# Mutations in a minibinder against a Paeniclostridium sordellii DUF3786 domain-containing protein

Target sequence: IRFLINGIYKNQTNIYLSYKETAGGYVYYSNFKSRTIKPFINRYKDNCDLLKKHMEKIKAEKLDMGDISYKVSFLNEVYVVFILWYGDEEFEAEGNILFDSNINSYFNAEDLAVIPDIILNNLK

Starting minibinder, 70 residues: MEERVIEELIKYGEYMMAKRAYYLYFEKGLSIDEVYEQAKAEAGPDDEGYLSAVRLFRRIVRRLRREEAQ

Here is the predicted structure of the unmutated complex.
């Protein structure tokens, strides 16, 4: 089934899009943040060792973005980057979830939001 | 500094959303806190996407200014 589209999916761009920039993503961004980004921040902002353990368990690729970041391959088709910035005296902890730009042709915004939710639920 | 801020915004997928913050800071000369306060005043109830981009803009600017001071 994947054979017909594998050529497209094998070409990661390493150019990342915020959910807001995906087709329909701006309209659904508040929901996306509530179901994915906020739980991610809340779970890991005070425990970066746990984030490391969880991501290494699923063989995520460590990136050099934010204070700590990982790229997760979902079904070898969608690549999702989880980024955490620690809090300090000036700024609260913050996070983001980005997608490799190769996803634009295959998912609507609602379906795309499900992927990071699934990944996070498997981080245990 | 301005070019590096653009590069960082692109790196995080926020360039289009943060263009107004860039304008307010670099062209109108507002402080970084004034940029965020004005963004909050302009934002509608559901403009969290815009506000999150402005928060990232602030963090990038702080980081790059610290690097220039070293």
């Amino acid at each position: 089934i994947r054979f017909l589209i594998n050529g497209i999916y094998k070409n990661q761009t390493n150019i990342y899009l915020s959910y807001k920039e995906t087709a329909g993503g701006y309209v659904y961004y508040s929901n996306f943040k509530s179901r994915t980004i906020k739980p991610f921040i809340n779970r890991y902002k005070d425990n970066c060792d746990l984030l490391k353990k969880h991501m290494e368990k699923i063989k995520a690729e460590k990136l050099d973005m934010g204070d700590i970041s990982y790229k997760v391959s979902f079904l070898n088709e969608v690549y999702v980057v989880f980024i955490l910035w620690y809090g300090d005296e000036e700024f609260e902890a913050e996070g983001n979830i980005l997608f490799d730009s190769n996803i634009n042709s295959y998912f609507n915004a609602e379906d795309l939001a499900v992927i990071p939710d699934i990944i996070l639920n498997n981080l245990k | 500094m301005e070019e590096r801020v653009i590069e960082e915004l692109i790196k995080y997928g926020e360039y289009m959303m943060a263009k107004r913050a860039y304008y307010l800071y670099f062209e109108k000369g507002l402080s970084i806190d004034e940029v965020y306060e004005q963004a909050k005043a302009e934002a509608g109830p559901d403009d969290e996407g815009y506000l999150s981009a402005v928060r990232l803009f602030r963090r990038i600017v702080r980081r790059l200014r610290r690097e220039e001071a070293q």

The site on the target spans helical residues, including K20, Y26, Y29 and K33, and a strand-and-loop surface with hydrophobic M65, I83, W85 and F91 and acidic D88, E90 and E94. The binder meets it mainly through helices 1, 2 and 4 and nearby loops. All structures here, like all gains, losses and neutral effects, are computational estimates rather than measurements. Each candidate is made from the working design, the best so far, and compared with it.

1. The Y50F variant, modelled in complex with the target, is seemingly no different as a binder. Position 50 lies in binder helix 4, and its ring makes no lasting contact with the target, with or without the hydroxyl. The starting sequence remains the working design.

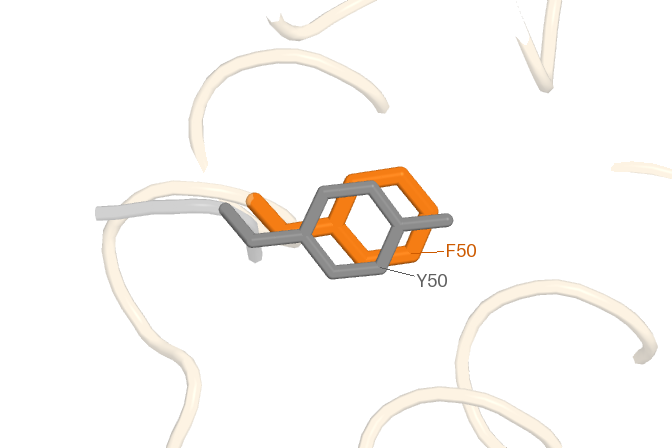
Y50F, with the old side chain gray and the new one orange; target residues, blue in close-ups, are too distant to be drawn here. In every panel, a dashed line is a polar contact in that particular model; the text goes by what most predictions agree on, which may be fewer bonds.

2. Should G49A be made, recognition of the target is predicted to improve. This helix 4 position keeps its backbone hydrogen bond to target K20 and now also packs against target K20, Y26 and Y29, although binder S52 loses its hydrogen bond to Y29. The added methyl probably fills a small gap, and alanine also suits a helix better than glycine. G49A is carried forward.

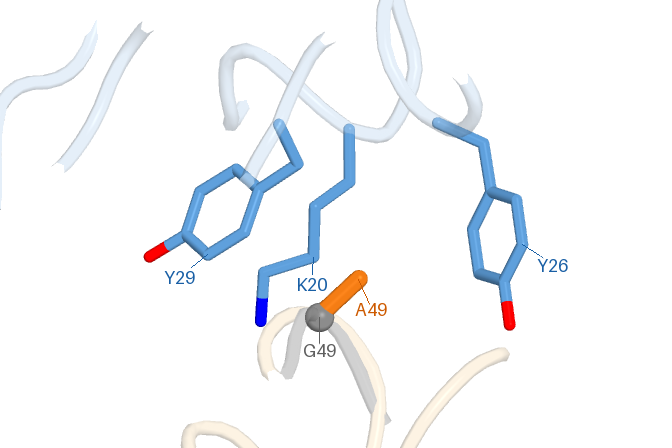
G49A with target K20, Y26 and Y29.

3. Predicted effect on affinity, E14V: strongly detrimental. In its binder loop, E14 forms a salt bridge with target K20 and a hydrogen bond to target N96. Valine's side chain can make neither, which may be why the candidate cannot be placed reliably on the target. E14 stays.

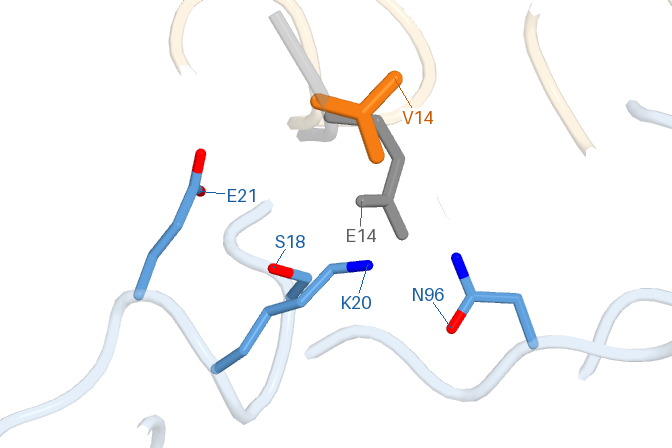
E14V with target S18, K20, E21 and N96.

4. Y12K/S52A is evaluated, and is predicted to bind much more weakly than the working design. Y12, in binder helix 1, rests against target M65, I83 and W85 and hydrogen-bonds to the backbone of target G66. S52, in helix 4, hydrogen-bonds to target K20. No dependable complex emerges. Lysine seems a poor match for a hydrophobic patch, but this candidate cannot separate the mutations, and neither is kept.

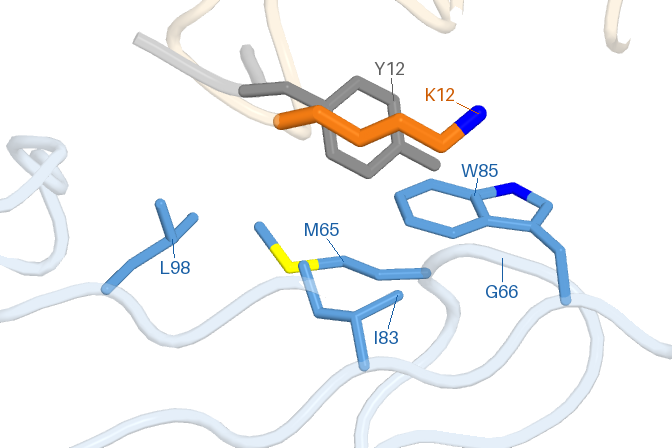
Y12K with target M65, G66, I83, W85 and L98.

5. The A49G/S52A variant, modelled with the target, appears to be a weaker binder. Glycine at binder position 49 only grazes target K20 and Y29, while A52 trades serine's hydrogen bond to K20 for packing against Y29. Undoing G49A could account for the decline, leaving the effect of S52A uncertain. A complex is still modelled with A52, which hints that Y12K is the larger problem in candidate 4. The working design keeps A49 and S52.

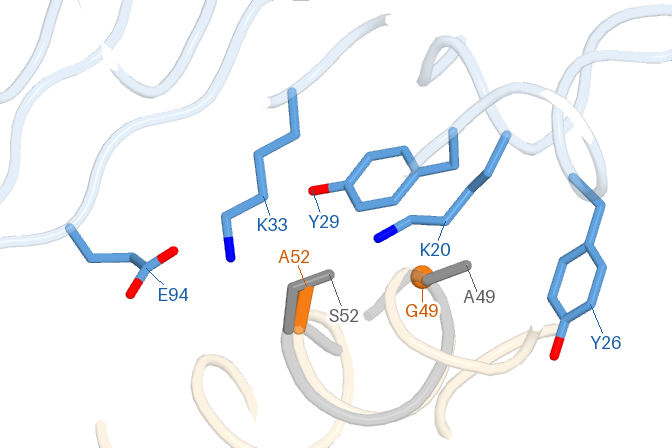
A49G/S52A with target K20, Y26, Y29, K33 and E94.

6. Should Y12F/E48K be made, recognition is expected to deteriorate sharply. Phenylalanine lacks the hydroxyl with which binder Y12 can bond to target G66. E48, in helix 4, packs against target Y29 and K33 and forms a salt bridge with K33, so lysine could turn attraction into repulsion, despite the nearby target E94. The modelled complex is too uncertain to show which change matters more. Both are dropped.

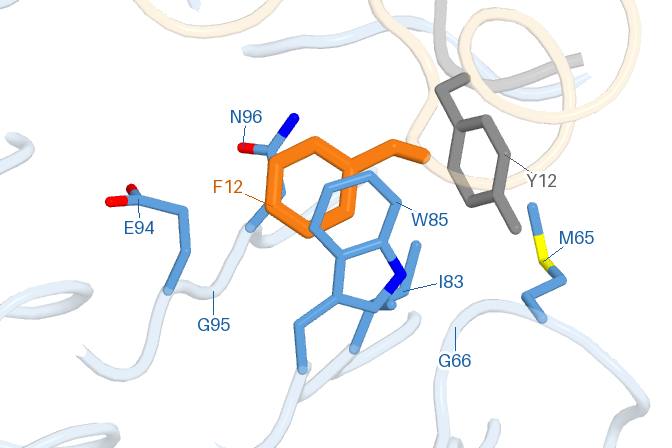
Y12F with target residues including M65, G66, I83 and W85.

7. Computed effect on affinity, D47E/R59K: strongly detrimental. Binder loop residue D47 hydrogen-bonds to target Y26. R59, in helix 4, lies against target W85 and F91 and bonds to the target backbone at Y86 and E92. Both mutations conserve charge, yet no convincing binding arrangement is found. Aspartate's shorter reach, arginine's flat guanidinium group or both may matter. The working design is unchanged.

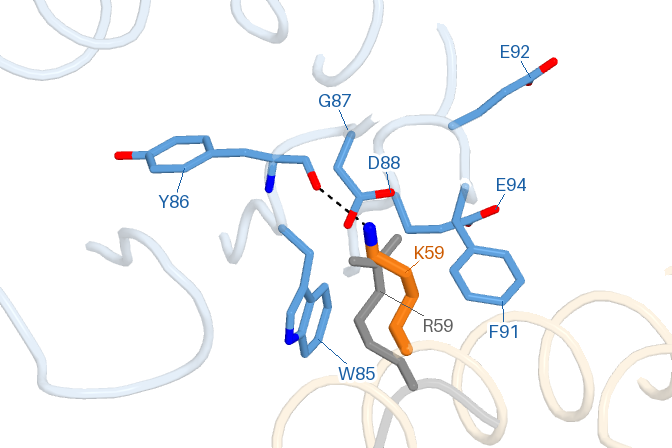
R59K with target residues including W85, Y86, F91 and E92.

8. R55L/R66Y is evaluated, and is predicted to bind more weakly than the working design. Both positions are in binder helix 4. R55 forms a salt bridge with target E94, though near the like charge of target K33, and R66 just brushes target E89 and E90. Neither replacement holds a contact. Binder E48 switches its salt bridge from target K33 to target K38, and binder S52 gains packing and a hydrogen bond with target Y29. Losing the E94 pairing is one plausible cost. Neither mutation is kept.

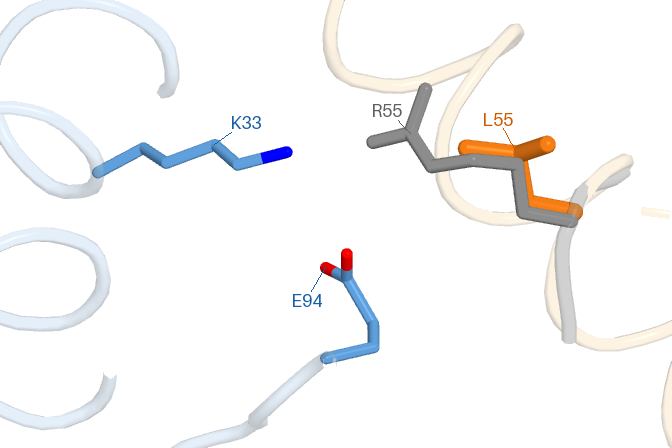
R55L with target K33 and E94.

9. The E14N/D47E variant is, as modelled, a far weaker binder. It has no trustworthy position on the target. Asparagine keeps binder position 14 polar but cannot form the salt bridge with target K20, and the longer E47 may misplace the hydrogen bond to target Y26. This agrees with candidates 3 and 7 without singling out either loop mutation. Both are discarded.

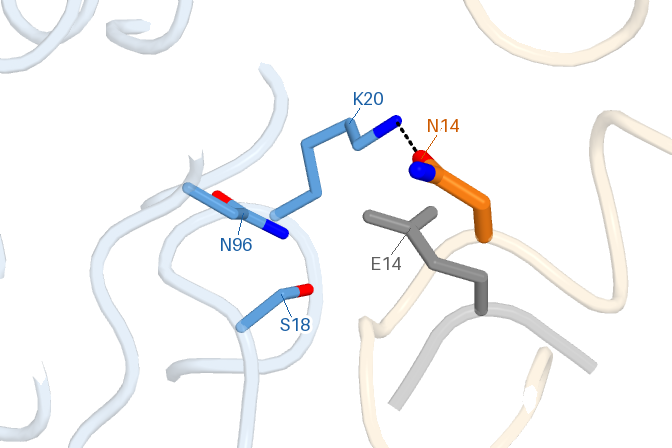
E14N with target S18, K20 and N96.

10. Should Q38E/Y50F be made, recognition is predicted to improve. Position 38, in binder helix 3, has no consistent target contact before or after. F50 only skims target Y26, and binder E14 loses its hydrogen bond to target N96. The contacts do not explain the gain. Y50F alone is neutral in candidate 1, but that design lacks A49, so the credit cannot safely go to Q38E. Both mutations join the working design.

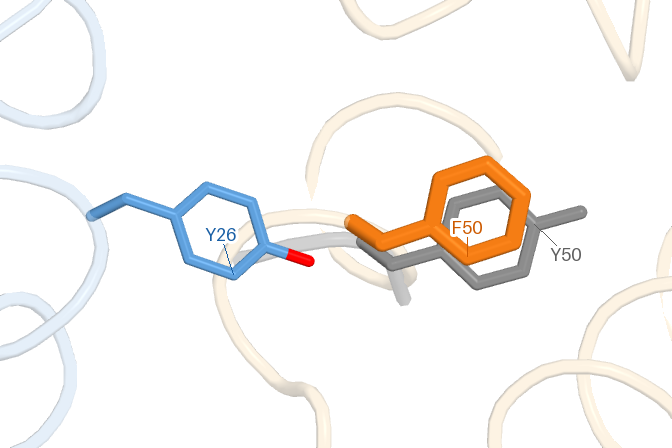
Y50F with target Y26.

11. Expected effect on affinity, Y12L: strongly detrimental. Leucine at this helix 1 position still touches target W85, but gives up tyrosine's packing with target M65 and I83 and its hydrogen bond to target G66. Binder K11 also loses a bond to the backbone of target D64. New contacts from binder E14 to target N96 and binder R62 to target E90 apparently do not compensate. Hydrophobicity alone seems insufficient here, and Y12 stays.

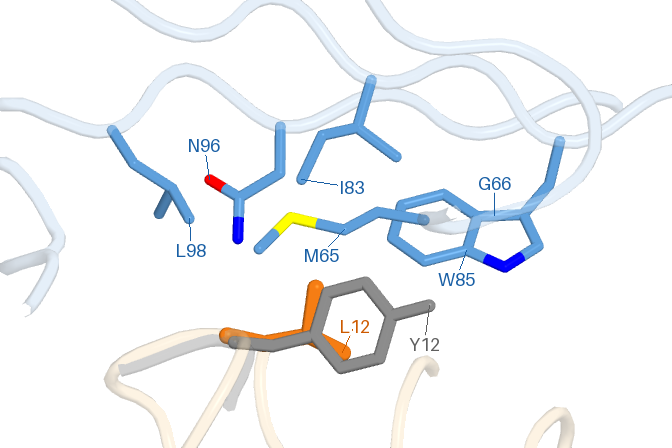
Y12L with target residues including M65, G66, I83 and W85.

12. A49D is evaluated, and is computed to bind far more weakly than the working design. In binder helix 4, aspartate keeps contact with target Y29 and gains a salt bridge with target K33, but loses alanine's contacts with target K20 and Y26. Binder M17 also comes away from those two residues, and binder K11 loses its bond to target D64. A larger, charged group probably fits badly in a space that suits a methyl. A49 is retained.

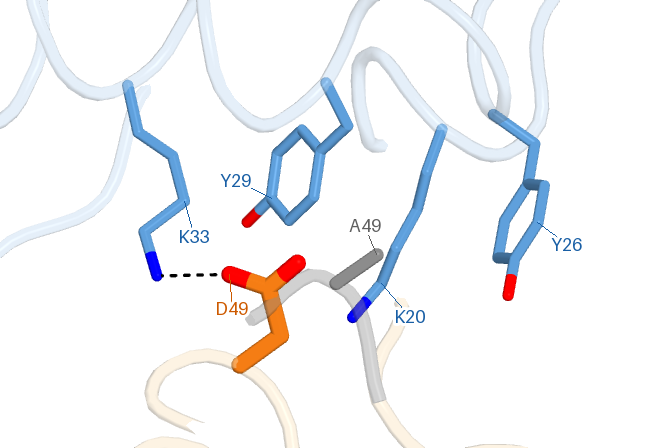
A49D with target K20, Y26, Y29 and K33.

13. The Y12F variant, modelled in complex with the target, is seemingly a much weaker binder. The ring in helix 1 still meets target I83 and W85, but the bond to target G66 and the packing with target M65 are gone. Binder E14 gains a hydrogen bond to target N96, and binder R66 a salt bridge with target D88. Since only the hydroxyl is removed, it probably anchors the ring, which would also fit the leucine and lysine results. Y12 is kept.

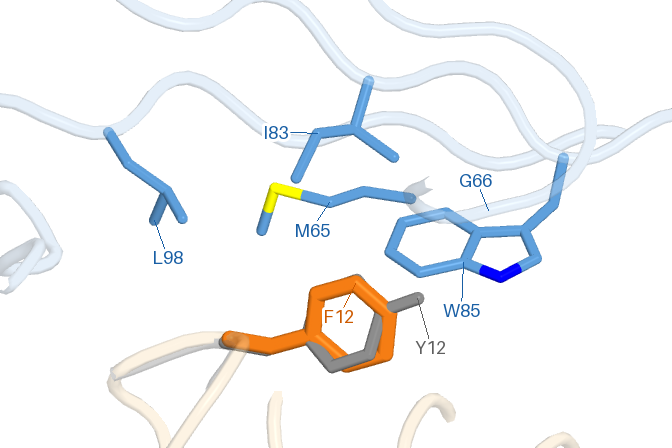
Y12F with target M65, G66, I83, W85 and L98.

14. Should R20Y/P45D be made, recognition is expected to improve. Neither binder position, 20 in helix 2 or 45 in a loop, engages the target steadily before or after. Elsewhere, binder G13 gains a backbone-to-backbone hydrogen bond with target S18, and binder E14 also bonds to S18 while nearing the like charge of target E21. Binder M17 leaves target K20 and Y26, and binder R66 loses a salt bridge with target E90. The benefit may come indirectly, from a shift in how the binder sits, and cannot be assigned to either mutation. Both are carried forward.

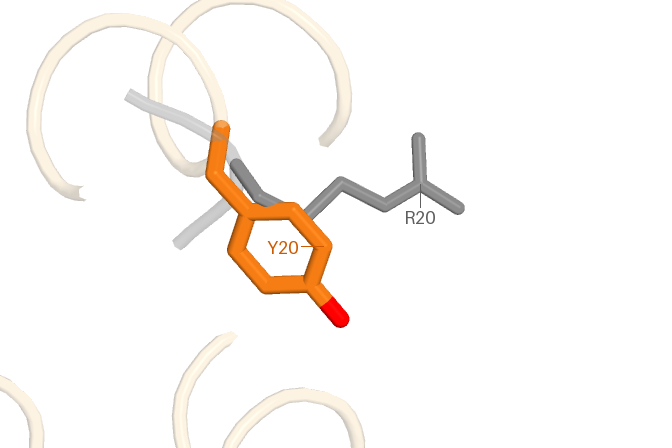
R20Y, with the old binder laid onto the new pose and no target residue near enough to be drawn.

15. Predicted effect on affinity, D47L/L56Y: strongly detrimental. Binder loop residue D47 both touches and hydrogen-bonds to target Y26, and L56, in helix 4, sits against target W85. Leucine's side chain cannot make that bond, and tyrosine may crowd W85. With no reliable model of the complex, either explanation remains possible. Neither mutation is adopted.

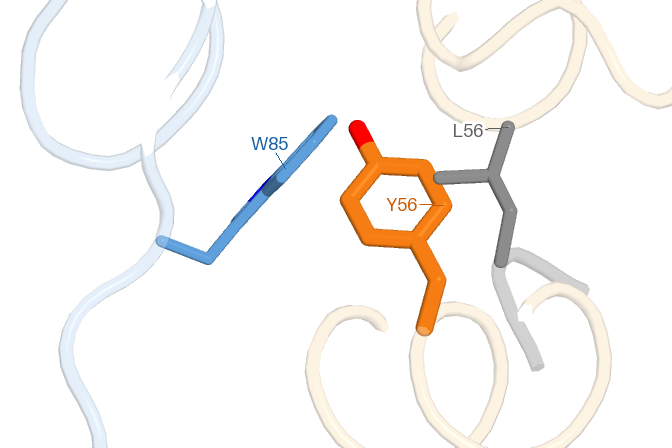
L56Y with target W85.

16. Y15R/R55I is evaluated, and is predicted to bind about as strongly as the working design. In binder helix 2, R15 keeps tyrosine's hydrogen bonds to target Y16 and E21, loses packing with target L17 and adds a salt bridge with E21. In helix 4, I55 gives up the salt bridge with target E94, removes a like charge near target K33 and hardly reaches target F91. Binder E48 gains polar contacts with target S30 and K38, while binder K11 and E14 lose their bonds to target D64 and S18, respectively. Gains and losses may cancel, and the working design stands.

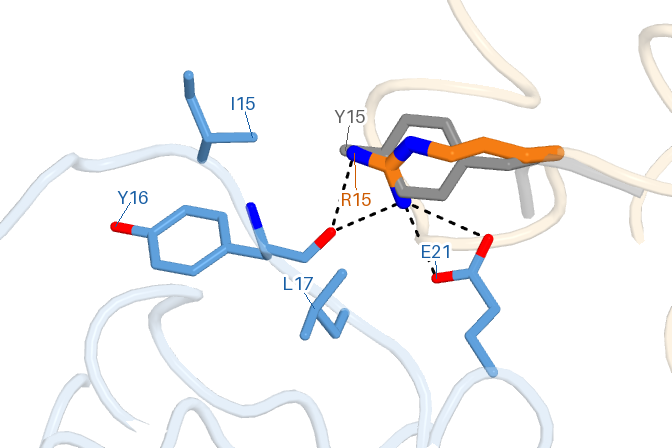
Y15R with target I15, Y16, L17 and E21.

The best design overall is candidate 14, which carries R20Y/Q38E/P45D/G49A/Y50F. It is predicted to bind far better than the starting design, and its interface is modelled with confidence.

Final sequence: MEERVIEELIKYGEYMMAKYAYYLYFEKGLSIDEVYEEAKAEAGDDDEAFLSAVRLFRRIVRRLRREEAQ

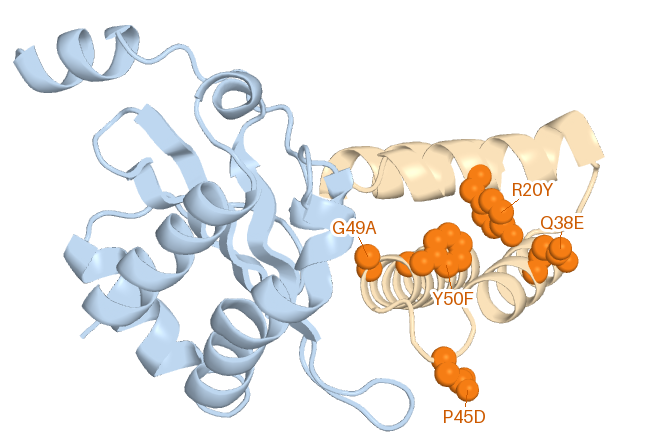
The whole final complex, with the target pale blue, the binder pale orange and the side chains that differ from the start as orange spheres.

The predictions most clearly favor three binder residues. Position 12 calls for tyrosine, whose ring covers target M65, I83 and W85 while its hydroxyl reaches the backbone of target G66. Position 14 favors glutamate, paired with target K20. Position 49 favors alanine over both glycine and aspartate, tucked against target K20, Y26 and Y29.

Mutations tested only in pairs give more tentative support to binder D47 at target Y26, E48 at target K33, L56 at target W85, and R59 at target W85 and F91. In the final model, binder residues 13 to 16 also meet the target around S18 and E21, S52 bonds to target K20 and Y29, and R58 and R62 pair with the acidic target loop around E90. Binder positions 15 and 55 tolerate at least one joint replacement, and positions with little direct contact are worth varying, since two of the predicted gains arise there.

The predictions argue against removing the hydroxyl of binder Y12, neutralizing E14 or placing an acidic side chain at position 49. They also caution against assuming that a charge-conserving swap is harmless, or that a new salt bridge makes up for lost packing.